Q: The target is a bacteriocin immunity protein: MTKKEEAIKQVNDLLQQLYESLDNTKAKEAVQLTYNQINKPYKPSQKYKEIPEAIDLLKKDFSKLSLSKENRLTRSQEEIMYKLTKLTRQIFQKGFDGIMYANIWFS

The starting binder is an antibody Fv: VH: EVQLVQSGAEVKKPGSSVKVSCKASGYNFLVYAIHWVRQAPGQGLEWIGEIFPYRDITKYNQKFKDRATLTVDKSTSTAYMELSSLRSEDTAVYYCARTVEVLDIRAFAVWGQGTLVTVSS VL: DIQMTQSPSSVSASVGDRVTITCKASQSIGKDLAWYQQKPGKSPKLLIYKASILHSGVPSRFSDSGSGTDFTLTISSLQPEDFATYFCQQYKEGPFTFGGGTKVEIK

Folding the sequences together gives this model.
């Protein structure tokens, strides 16, 4: 398994753990949409490219649900989100086209 | 309460097209893919493809890719399957289906009632 | 494409019998297998997915076993409502494919 395939697997495993731990319908739907975005492409290189945007959108969805008081992540769920965010940052730091992905992070 | 309700039976001539509808209710239509599966009389099941309504993302069985078109109307929560250049071997019951509500599982928990498409001269 | 081979094509059984149906994949599918029941003129009904999980409302007399390429559906004590055709389905990779079916008939 390539490093990209390993990263995709790690992200998908974390999304699965998050999905199973959630009991709020809108929060589960947000995770499902994130999973769909990453995994719709056939090629691992294309899936890998989707990860930063998909995770950023998920963070925004959870923030909206927290602000509306519809859902608040537990400590264990926040750890999963931290791990997802950390993986996204590692992707940018390890020799991807750093200018393009840095703009995604700082915009 | 999750339901998929399909359009009625159709009789078609060879070379024509058919468009089958599938109206979804009881769940968030945008979140879950709609799959299409057919069954010829006395035969097994054959997967045609899937559509993800959120961005109209489609995946097809290569067997049907040149003839099948999957679309959605988000405003009516309705999926469509169009099959062109019909042949007699396309005579089948066509089903729409939705997966279980478990991430990354493509087992079909909800099925439409089926639409018989008969192709004859 | 992953081919699914189902056996037997039919079985004659009496109420109370133990019925076993096998399904073989042309390559490993892990546990990404589902079983369906279909009665004449009706849509398929999901019985089991992930080669182990009983779908909601399905009686406990239905079970399966297997992983990789060889899978077995078992009905531990056949009931009158169990006379139907049974299909396996793989969802490891597209195109998602079905076995040819096994018709369970009254002896």
């Amino acid at each position: 398994m390539t490093k990209k395939e390993e990263a995709i697997k790690q992200v998908n495993d974390l999304l699965q753990q998050l999905y199973e731990s959630l009991d709020n319908t809108k929060a589960k739907e947000a995770v499902q949409l994130t999973y769909n975005q990453i995994n719709k492409p056939y090629k691992p290189s294309q899936k890998y490219k989707e990860i930063p945007e998909a995770i950023d959108l998920l963070k925004k969805d959870f923030s909206k649900l927290s602000l509306s008081k519809e859902n608040r992540l537990t400590r264990s769920q926040e750890e999963i989100m931290y791990k997802l965010t950390k993986l996204t940052r590692q992707i940018f730091q390890k020799g991807f086209d750093g200018i393009m992905y840095a703009n995604i992070w700082f915009s | 309460e999750v339901q998929l309700v399909q359009s009625g039976a159709e009789v078609k001539k060879p070379g024509s097209s058919v468009k089958v509808s599938c109206k979804a209710s009881g769940y968030n239509f945008l979140v879950y893919a709609i799959h299409w599966v057919r069954q010829a009389p006395g035969q097994g099941l054959e997967w045609i493809g899937e559509i993800f309504p959120y961005r109209d993302i489609t995946k097809y069985n290569q067997k049907f890719k040149d003839r099948a078109t999957l679309t959605v109307d988000k405003s009516t929560s309705t999926a469509y399957m169009e099959l062109s250049s019909l042949r007699s071997e396309d005579t089948a019951v066509y089903y729409c289906a939705r997966t279980v509500e478990v991430l990354d599982i493509r087992a079909f928990a909800v099925w439409g009632q089926g639409t018989l498409v008969t192709v004859s001269s | 494409d992953i081919q699914m081979t189902q056996s037997p094509s039919s079985v004659s059984a009496s109420v109370g019998d133990r019925v076993t149906i096998t399904c073989k994949a042309s390559q490993s599918i892990g546990k990404d297998l589902a079983w369906y029941q279909q009665k004449p003129g009706k849509s398929p009904k999901l019985l089991i997915y992930k080669a182990s999980i009983l779908h909601s409302g399905v009686p406990s007399r239905f079970s399966d076993s297997g992983s990789g390429t060889d899978f077995t559906l078992t009905i531990s004590s056949l009931q009158p409502e169990d006379f139907a055709t049974y299909f396996c389905q793989q969802y490891k990779e597209g195109p998602f494919t079905f076995g040819g079916g096994t018709k369970v008939e009254i002896k």

What is the site like?

A: It is mostly helical, including target Leu15 to Tyr19, Glu29 to Lys40, Glu50 and Glu53, with Pro41 and Tyr42 in a loop. H: and L: mark the binder's heavy and light chains, each numbered sequentially. Nothing here is measured; all structures and outcomes are computed predictions.

Q: Does tyrosine in place of H:Glu101, in CDR-H3, give a stronger binder?

A: No, it is predicted to bind about as well. The tyrosine hydrogen-bonds to target Tyr19 through its backbone, which needs no particular side chain. The starting design has no reliable pose for comparison, and it remains the reference, the design to beat.

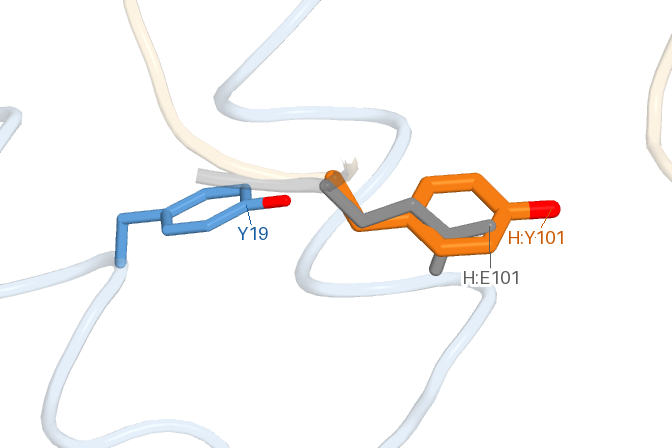
Tyrosine in place of H:Glu101 near target Tyr19, with the old side chain gray, the new one orange and target residues blue. Dashes in these pictures mark polar contacts in a single prediction; the text goes by what most predictions agree on, which may be fewer bonds.

Q: Is leucine in place of H:Tyr32, in CDR-H1, a gain, a loss or neutral?

A: A predicted loss. The aromatic ring and hydroxyl go, but neither design settles into a dependable pose, so the cause is unclear.

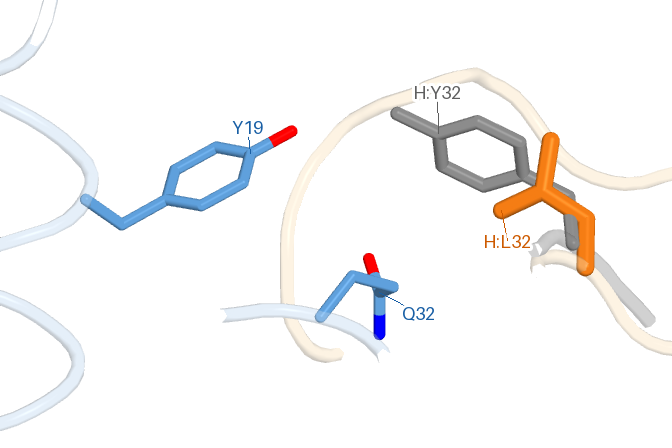
Leucine in place of H:Tyr32, with target Tyr19 and Gln32.

Q: Could phenylalanine in place of H:Tyr32, with proline in place of H:Asp104 in CDR-H3, cost some grip?

A: Yes, the modelled grip loosens. One change removes a hydroxyl; the other removes a charge and constrains the backbone. The pose is uncertain, and neither can be singled out.

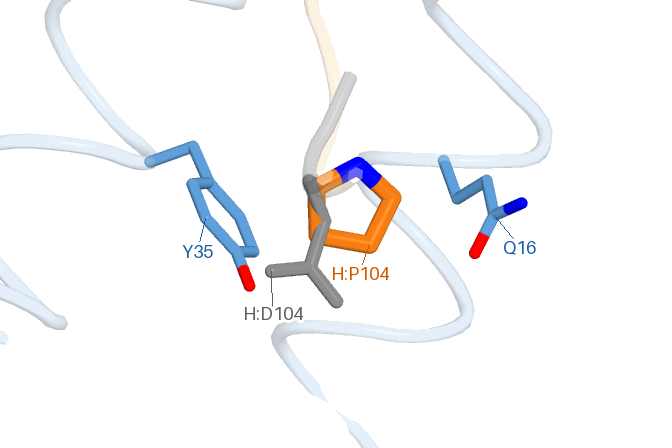
Proline in place of H:Asp104, with target Gln16 and Tyr35.

Q: What is expected from serine in place of H:Tyr32, with threonine in place of H:Leu103 in CDR-H3?

A: Probably diminished binding. Both positions become small and polar, perhaps leaving less surface to bury, though no trustworthy pose confirms this.

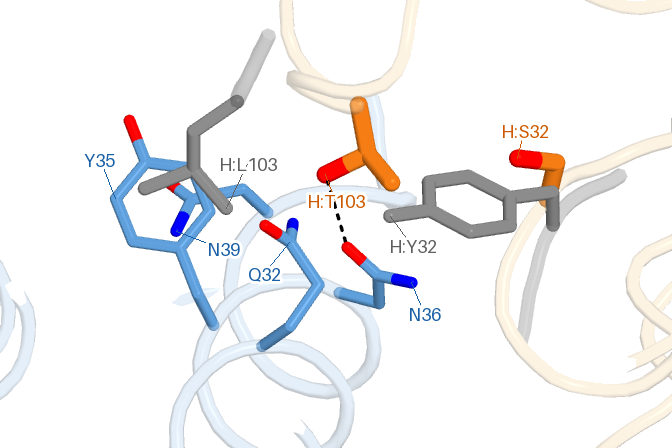
Serine in place of H:Tyr32 and threonine in place of H:Leu103, with target Gln32, Tyr35, Asn36 and Asn39, the old binder overlaid on the new pose.

Q: Would valine in place of H:Leu103 make the binder better?

A: Probably not; the prediction looks worse. Valine is still hydrophobic but shorter and branched nearer the backbone, so reach or shape may matter. The contacts remain unresolved.

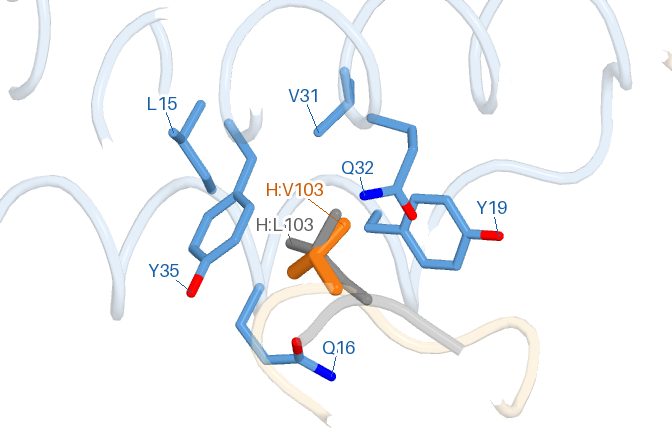
Valine in place of H:Leu103, with target Leu15, Tyr19, Val31 and Tyr35.

Q: Does threonine in place of H:Tyr32, with isoleucine in place of H:Leu103, give a stronger binder?

A: No, it is predicted to be weaker, again without a clear pose. Losing the ring or moving the branch point could each be responsible. The starting design is still the reference.

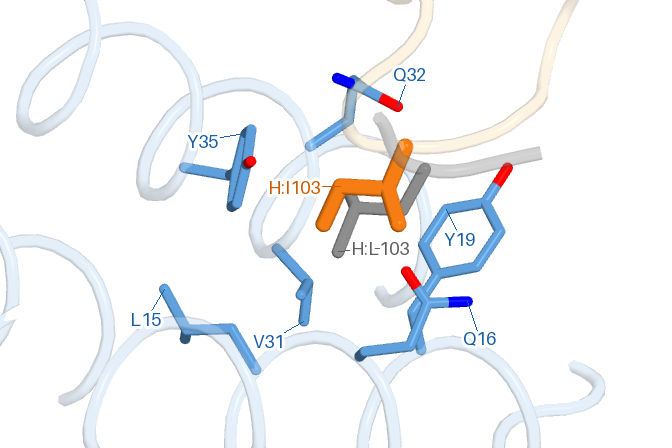
Isoleucine in place of H:Leu103, with target Leu15, Tyr19, Val31 and Tyr35.

Q: How would you label lysine in place of H:Arg55, in CDR-H2: gain, loss or neutral?

A: A predicted gain, and this variant becomes the reference. A pose now emerges, with the lysine just brushing target Gln37 and Glu53. It keeps the positive charge in a smaller group, which may fit better beside the glutamate.

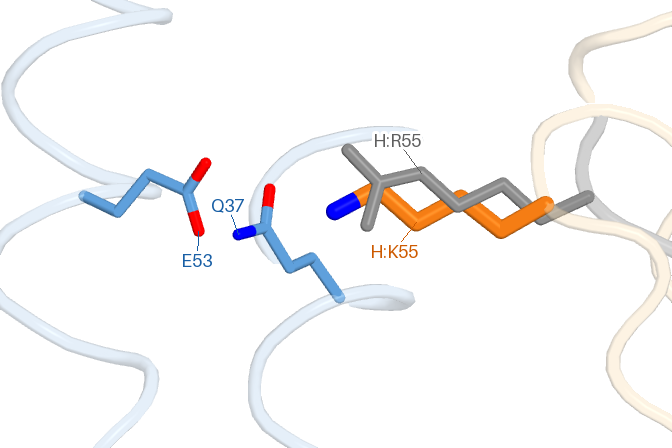
Lysine in place of H:Arg55, with target Gln37 and Glu53.

Q: Could methionine in place of H:Val102, in CDR-H3, cost some grip?

A: No, the computed grip stays about as before, and valine is kept. Valine grazes target Tyr19 and Gln32. Methionine also reaches target Glu20, but just as lightly, so its extra length apparently buries little.

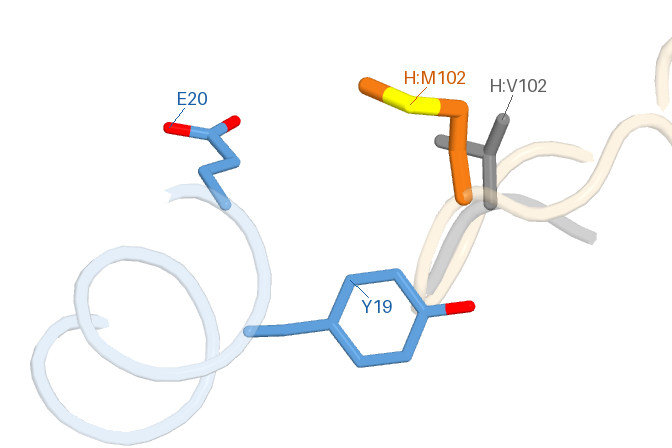
Methionine in place of H:Val102, with target Tyr19 and Glu20.

Q: What is the expected outcome of lysine in place of H:Val102?

A: Probably much improved binding in the model, making this the new reference. Like valine, lysine only skims target Tyr19 and Gln32, so its own contacts don't explain the gain. Elsewhere, the H:Leu103 backbone gains a hydrogen bond to target Gln32, while H:Asn28 and H:Val31 let go of target Glu29. The added charge or a shift in the loop may help.

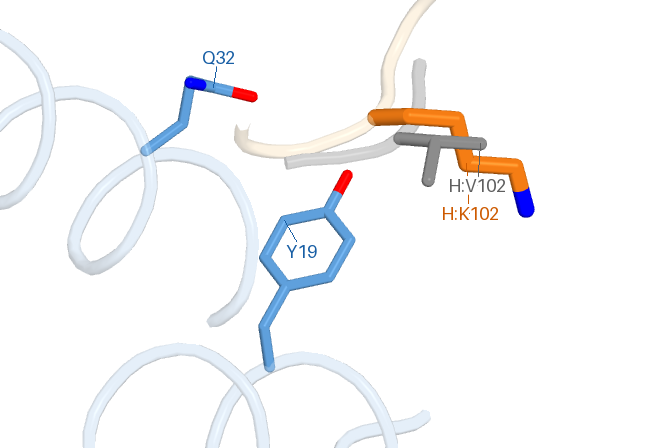
Lysine in place of H:Val102, with target Tyr19 and Gln32.

Q: Would glutamine in place of H:Glu50 in CDR-H2, with asparagine in place of H:Lys102, make the binder better?

A: Probably not; the prediction looks far worse. H:Glu50 forms a salt bridge with target Lys40, whereas neutral glutamine finds no lasting contact. Asparagine lightly touches target Gln16, Tyr19 and Gln32. H:Phe52 also loses target Leu33, and H:Lys55 loses packing on target Gln37 and a salt bridge to Glu53, though the target Glu29 contacts return. Broken charge pairing is a plausible cause, but either change could contribute.

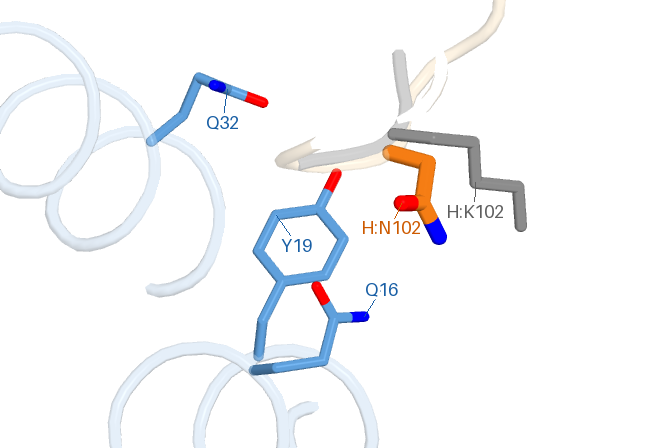
Asparagine in place of H:Lys102, with target Gln16, Tyr19 and Gln32.

Q: Does valine in place of H:Tyr54, in CDR-H2, give a stronger binder?

A: No, a weaker one is predicted. Tyrosine lies against target Leu33 and Gln37, while valine hardly reaches Leu33. The target Glu29 contacts return, but the H:Glu50 salt bridge and some packing by H:Phe52 and H:Lys55 go, suggesting that the ring helps seat the whole loop.

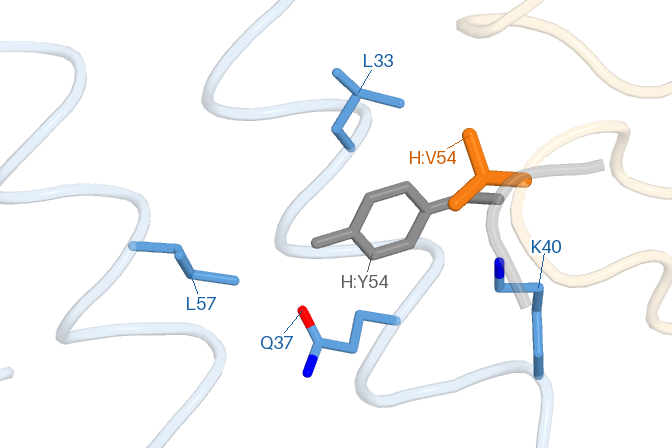
Valine in place of H:Tyr54, with target Leu33, Gln37, Lys40 and Leu57.

Q: Is leucine in place of H:Val31 in CDR-H1, with aspartate in place of H:Lys59 in CDR-H2, a gain, a loss or neutral?

A: A large predicted loss, with no reliable pose left. In the reference, H:Val31 rests on target Gln32, and its backbone hydrogen-bonds to target Asn36. H:Lys59 lies against target Lys40 and Tyr42 and hydrogen-bonds to the former's backbone. Leucine may crowd the helix, and aspartate's side chain cannot donate that bond; their effects aren't separable.

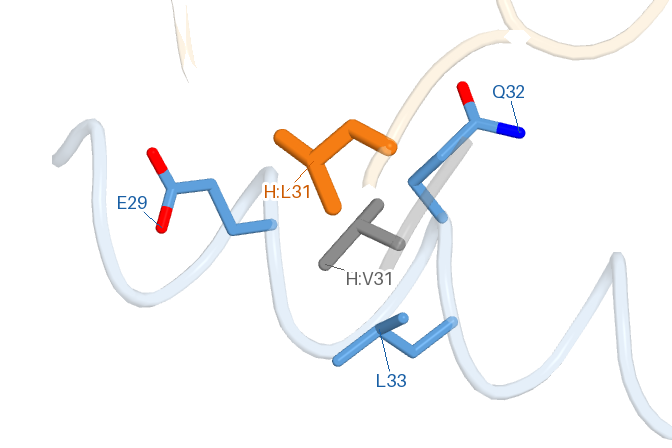
Leucine in place of H:Val31, with target Glu29, Gln32 and Leu33.

Q: Could serine in place of H:Phe52 and threonine in place of H:Lys55, both in CDR-H2, cost some grip?

A: Yes, the modelled grip loosens sharply. Phenylalanine covers target Leu33, Asn36, Gln37 and Lys40, while serine holds nothing consistently. Lysine meets target Gln37 and pairs with target Glu50 and Glu53, while threonine merely grazes target Lys40. The H:Glu50 salt bridge and H:Ile57's contact with target Pro41 also go, though target Glu29 is regained. Lost packing and lost charge may both matter.

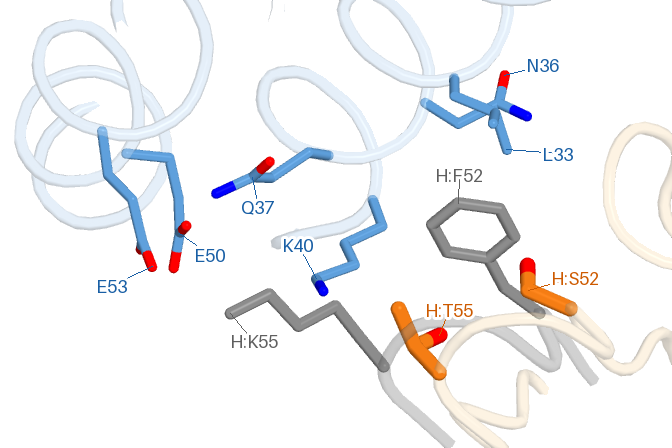
Serine in place of H:Phe52 and threonine in place of H:Lys55, with target Leu33, Gln37, Lys40, Glu50 and Glu53.

Q: What is expected from threonine in place of H:Tyr54?

A: Probably diminished binding. Tyrosine's packing against target Leu33 and Gln37 shrinks to a faint touch on Leu33. The target Glu29 contacts return, but H:Glu50 loses its salt bridge and H:Phe52 slips off target Leu33 and Lys40. Polar or not, a short branched side chain seems too small here.

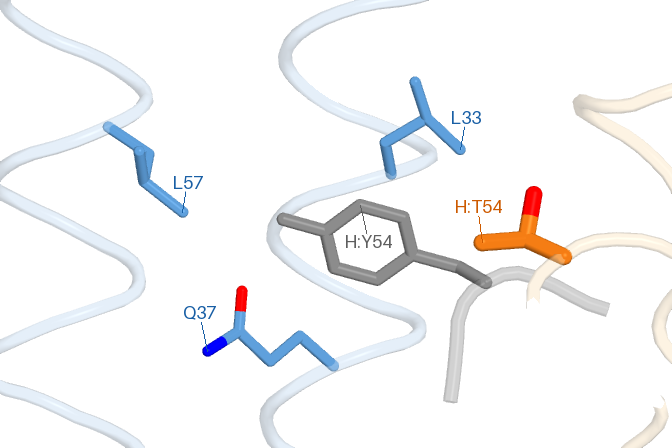
Threonine in place of H:Tyr54, with target Leu33, Gln37 and Leu57.

Q: Would tyrosine in place of H:Phe52 make the binder better?

A: Probably not; it looks worse in the model. The ring keeps target Asn36 but loses Leu33, Gln37 and Lys40. The H:Glu50 salt bridge and some packing by H:Lys55 and H:Ile57 disappear as the target Glu29 contacts return. There may be no room for the hydroxyl.

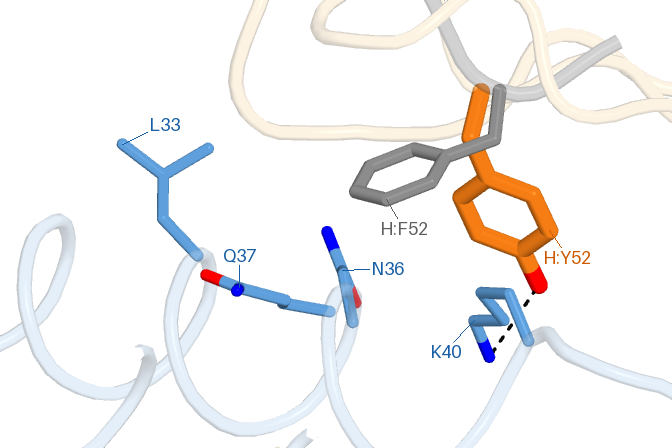
Tyrosine in place of H:Phe52, with target Leu33, Asn36, Gln37 and Lys40.

Q: Does glycine in place of H:Asp104, with glutamate in place of H:Arg106, both in CDR-H3, give a stronger binder?

A: Yes, it is predicted to be far stronger and becomes the reference. Arginine has no stable partner on the target, whereas glutamate forms a salt bridge with target Lys40. Glycine gives up most of aspartate's contact with target Tyr35. H:Val31 gains target Leu33, and H:Leu103 loses its backbone bond to target Gln32. An acid suits the target's lysine, but glycine's flexibility could also help, so the credit goes to the pair.

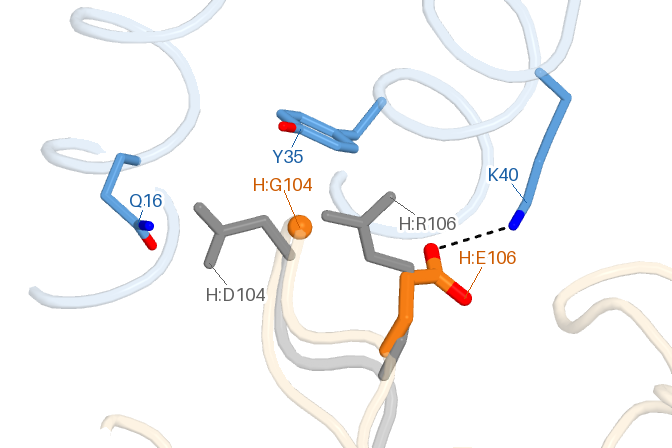
Glycine in place of H:Asp104 and glutamate in place of H:Arg106, with target Gln16, Tyr35 and Lys40.

Q: Is tyrosine in place of H:Glu101, with histidine in place of H:Lys102, a gain, a loss or neutral?

A: A predicted loss, which the contacts don't explain. Tyrosine keeps the backbone bond to target Tyr19, and histidine brushes target Tyr19 and Gln32 as lysine does. Tyrosine alone is neutral in the starting design, so suspicion falls tentatively on losing lysine's charge.

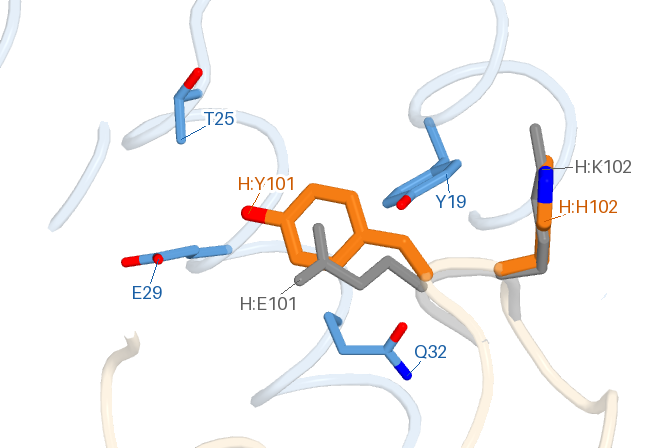
Tyrosine in place of H:Glu101 and histidine in place of H:Lys102, with target Tyr19, Thr25, Glu29 and Gln32.

Q: Could tyrosine in place of H:Leu103, with phenylalanine in place of H:Gly104, cost some grip?

A: Yes, the predicted grip loosens greatly. Leucine nestles among target Leu15, Gln16, Tyr19, Val31, Gln32 and Tyr35; of these, tyrosine loses Val31 and Gln32. Phenylalanine presses on target Gln16 and Tyr35, where glycine only skims the latter. Together the rings may be too bulky for the loop to settle between the helices.

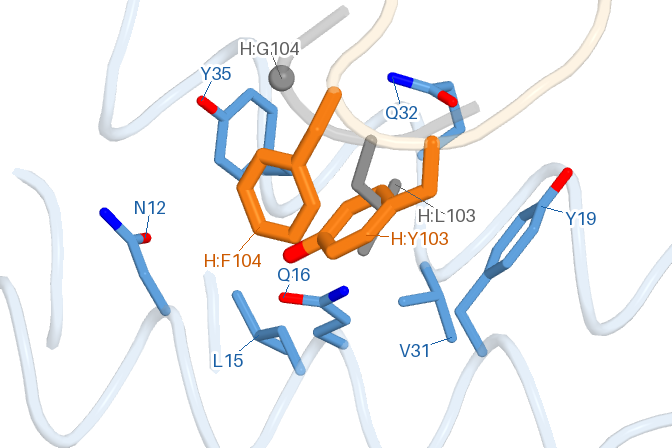
Tyrosine in place of H:Leu103 and phenylalanine in place of H:Gly104, with target Leu15, Gln16, Tyr19, Val31 and Tyr35.

Q: Which design comes out best?

A: The one carrying H:Lys55, H:Lys102, H:Gly104 and H:Glu106, which has a confidently modelled interface and is predicted to bind far better than the start: VH: EVQLVQSGAEVKKPGSSVKVSCKASGYNFLVYAIHWVRQAPGQGLEWIGEIFPYKDITKYNQKFKDRATLTVDKSTSTAYMELSSLRSEDTAVYYCARTVEKLGIEAFAVWGQGTLVTVSS VL: DIQMTQSPSSVSASVGDRVTITCKASQSIGKDLAWYQQKPGKSPKLLIYKASILHSGVPSRFSDSGSGTDFTLTISSLQPEDFATYFCQQYKEGPFTFGGGTKVEIK

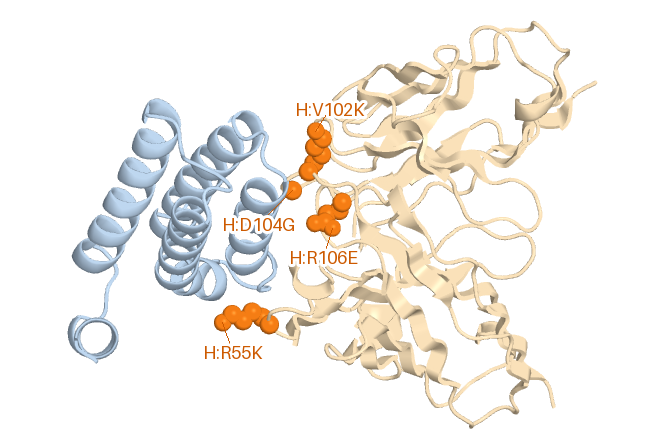
The final complex, with the target pale blue, the binder pale orange and side chains that differ from the start as orange spheres.

Q: What does this target want from a binder?

A: The predictions favor a heavy-chain interface with matched charges: acids at H:50 and H:106 for target Lys40, lysine at H:55 for target Glu50 and Glu53, and a donor at H:59 for the target Lys40 backbone. Much of that evidence comes from paired changes. They also favor lysine at H:102, despite its faint contacts, and glycine at H:104 alongside the H:106 glutamate.

For packing, they favor phenylalanine at H:52 and tyrosine at H:54 over target Leu33 and Gln37, valine at H:31 and tyrosine at H:32 against target Gln32, and leucine at H:103 between the helices. H:101 binds through its backbone and appears more tolerant.

They argue against shrinking those aromatics, adding a hydroxyl at H:52, shortening H:Leu103, or placing rings at both H:103 and H:104. Contact with target Glu29 is a poor guide, since several variants predicted to be weaker regain it while CDR-H2 loses its hold.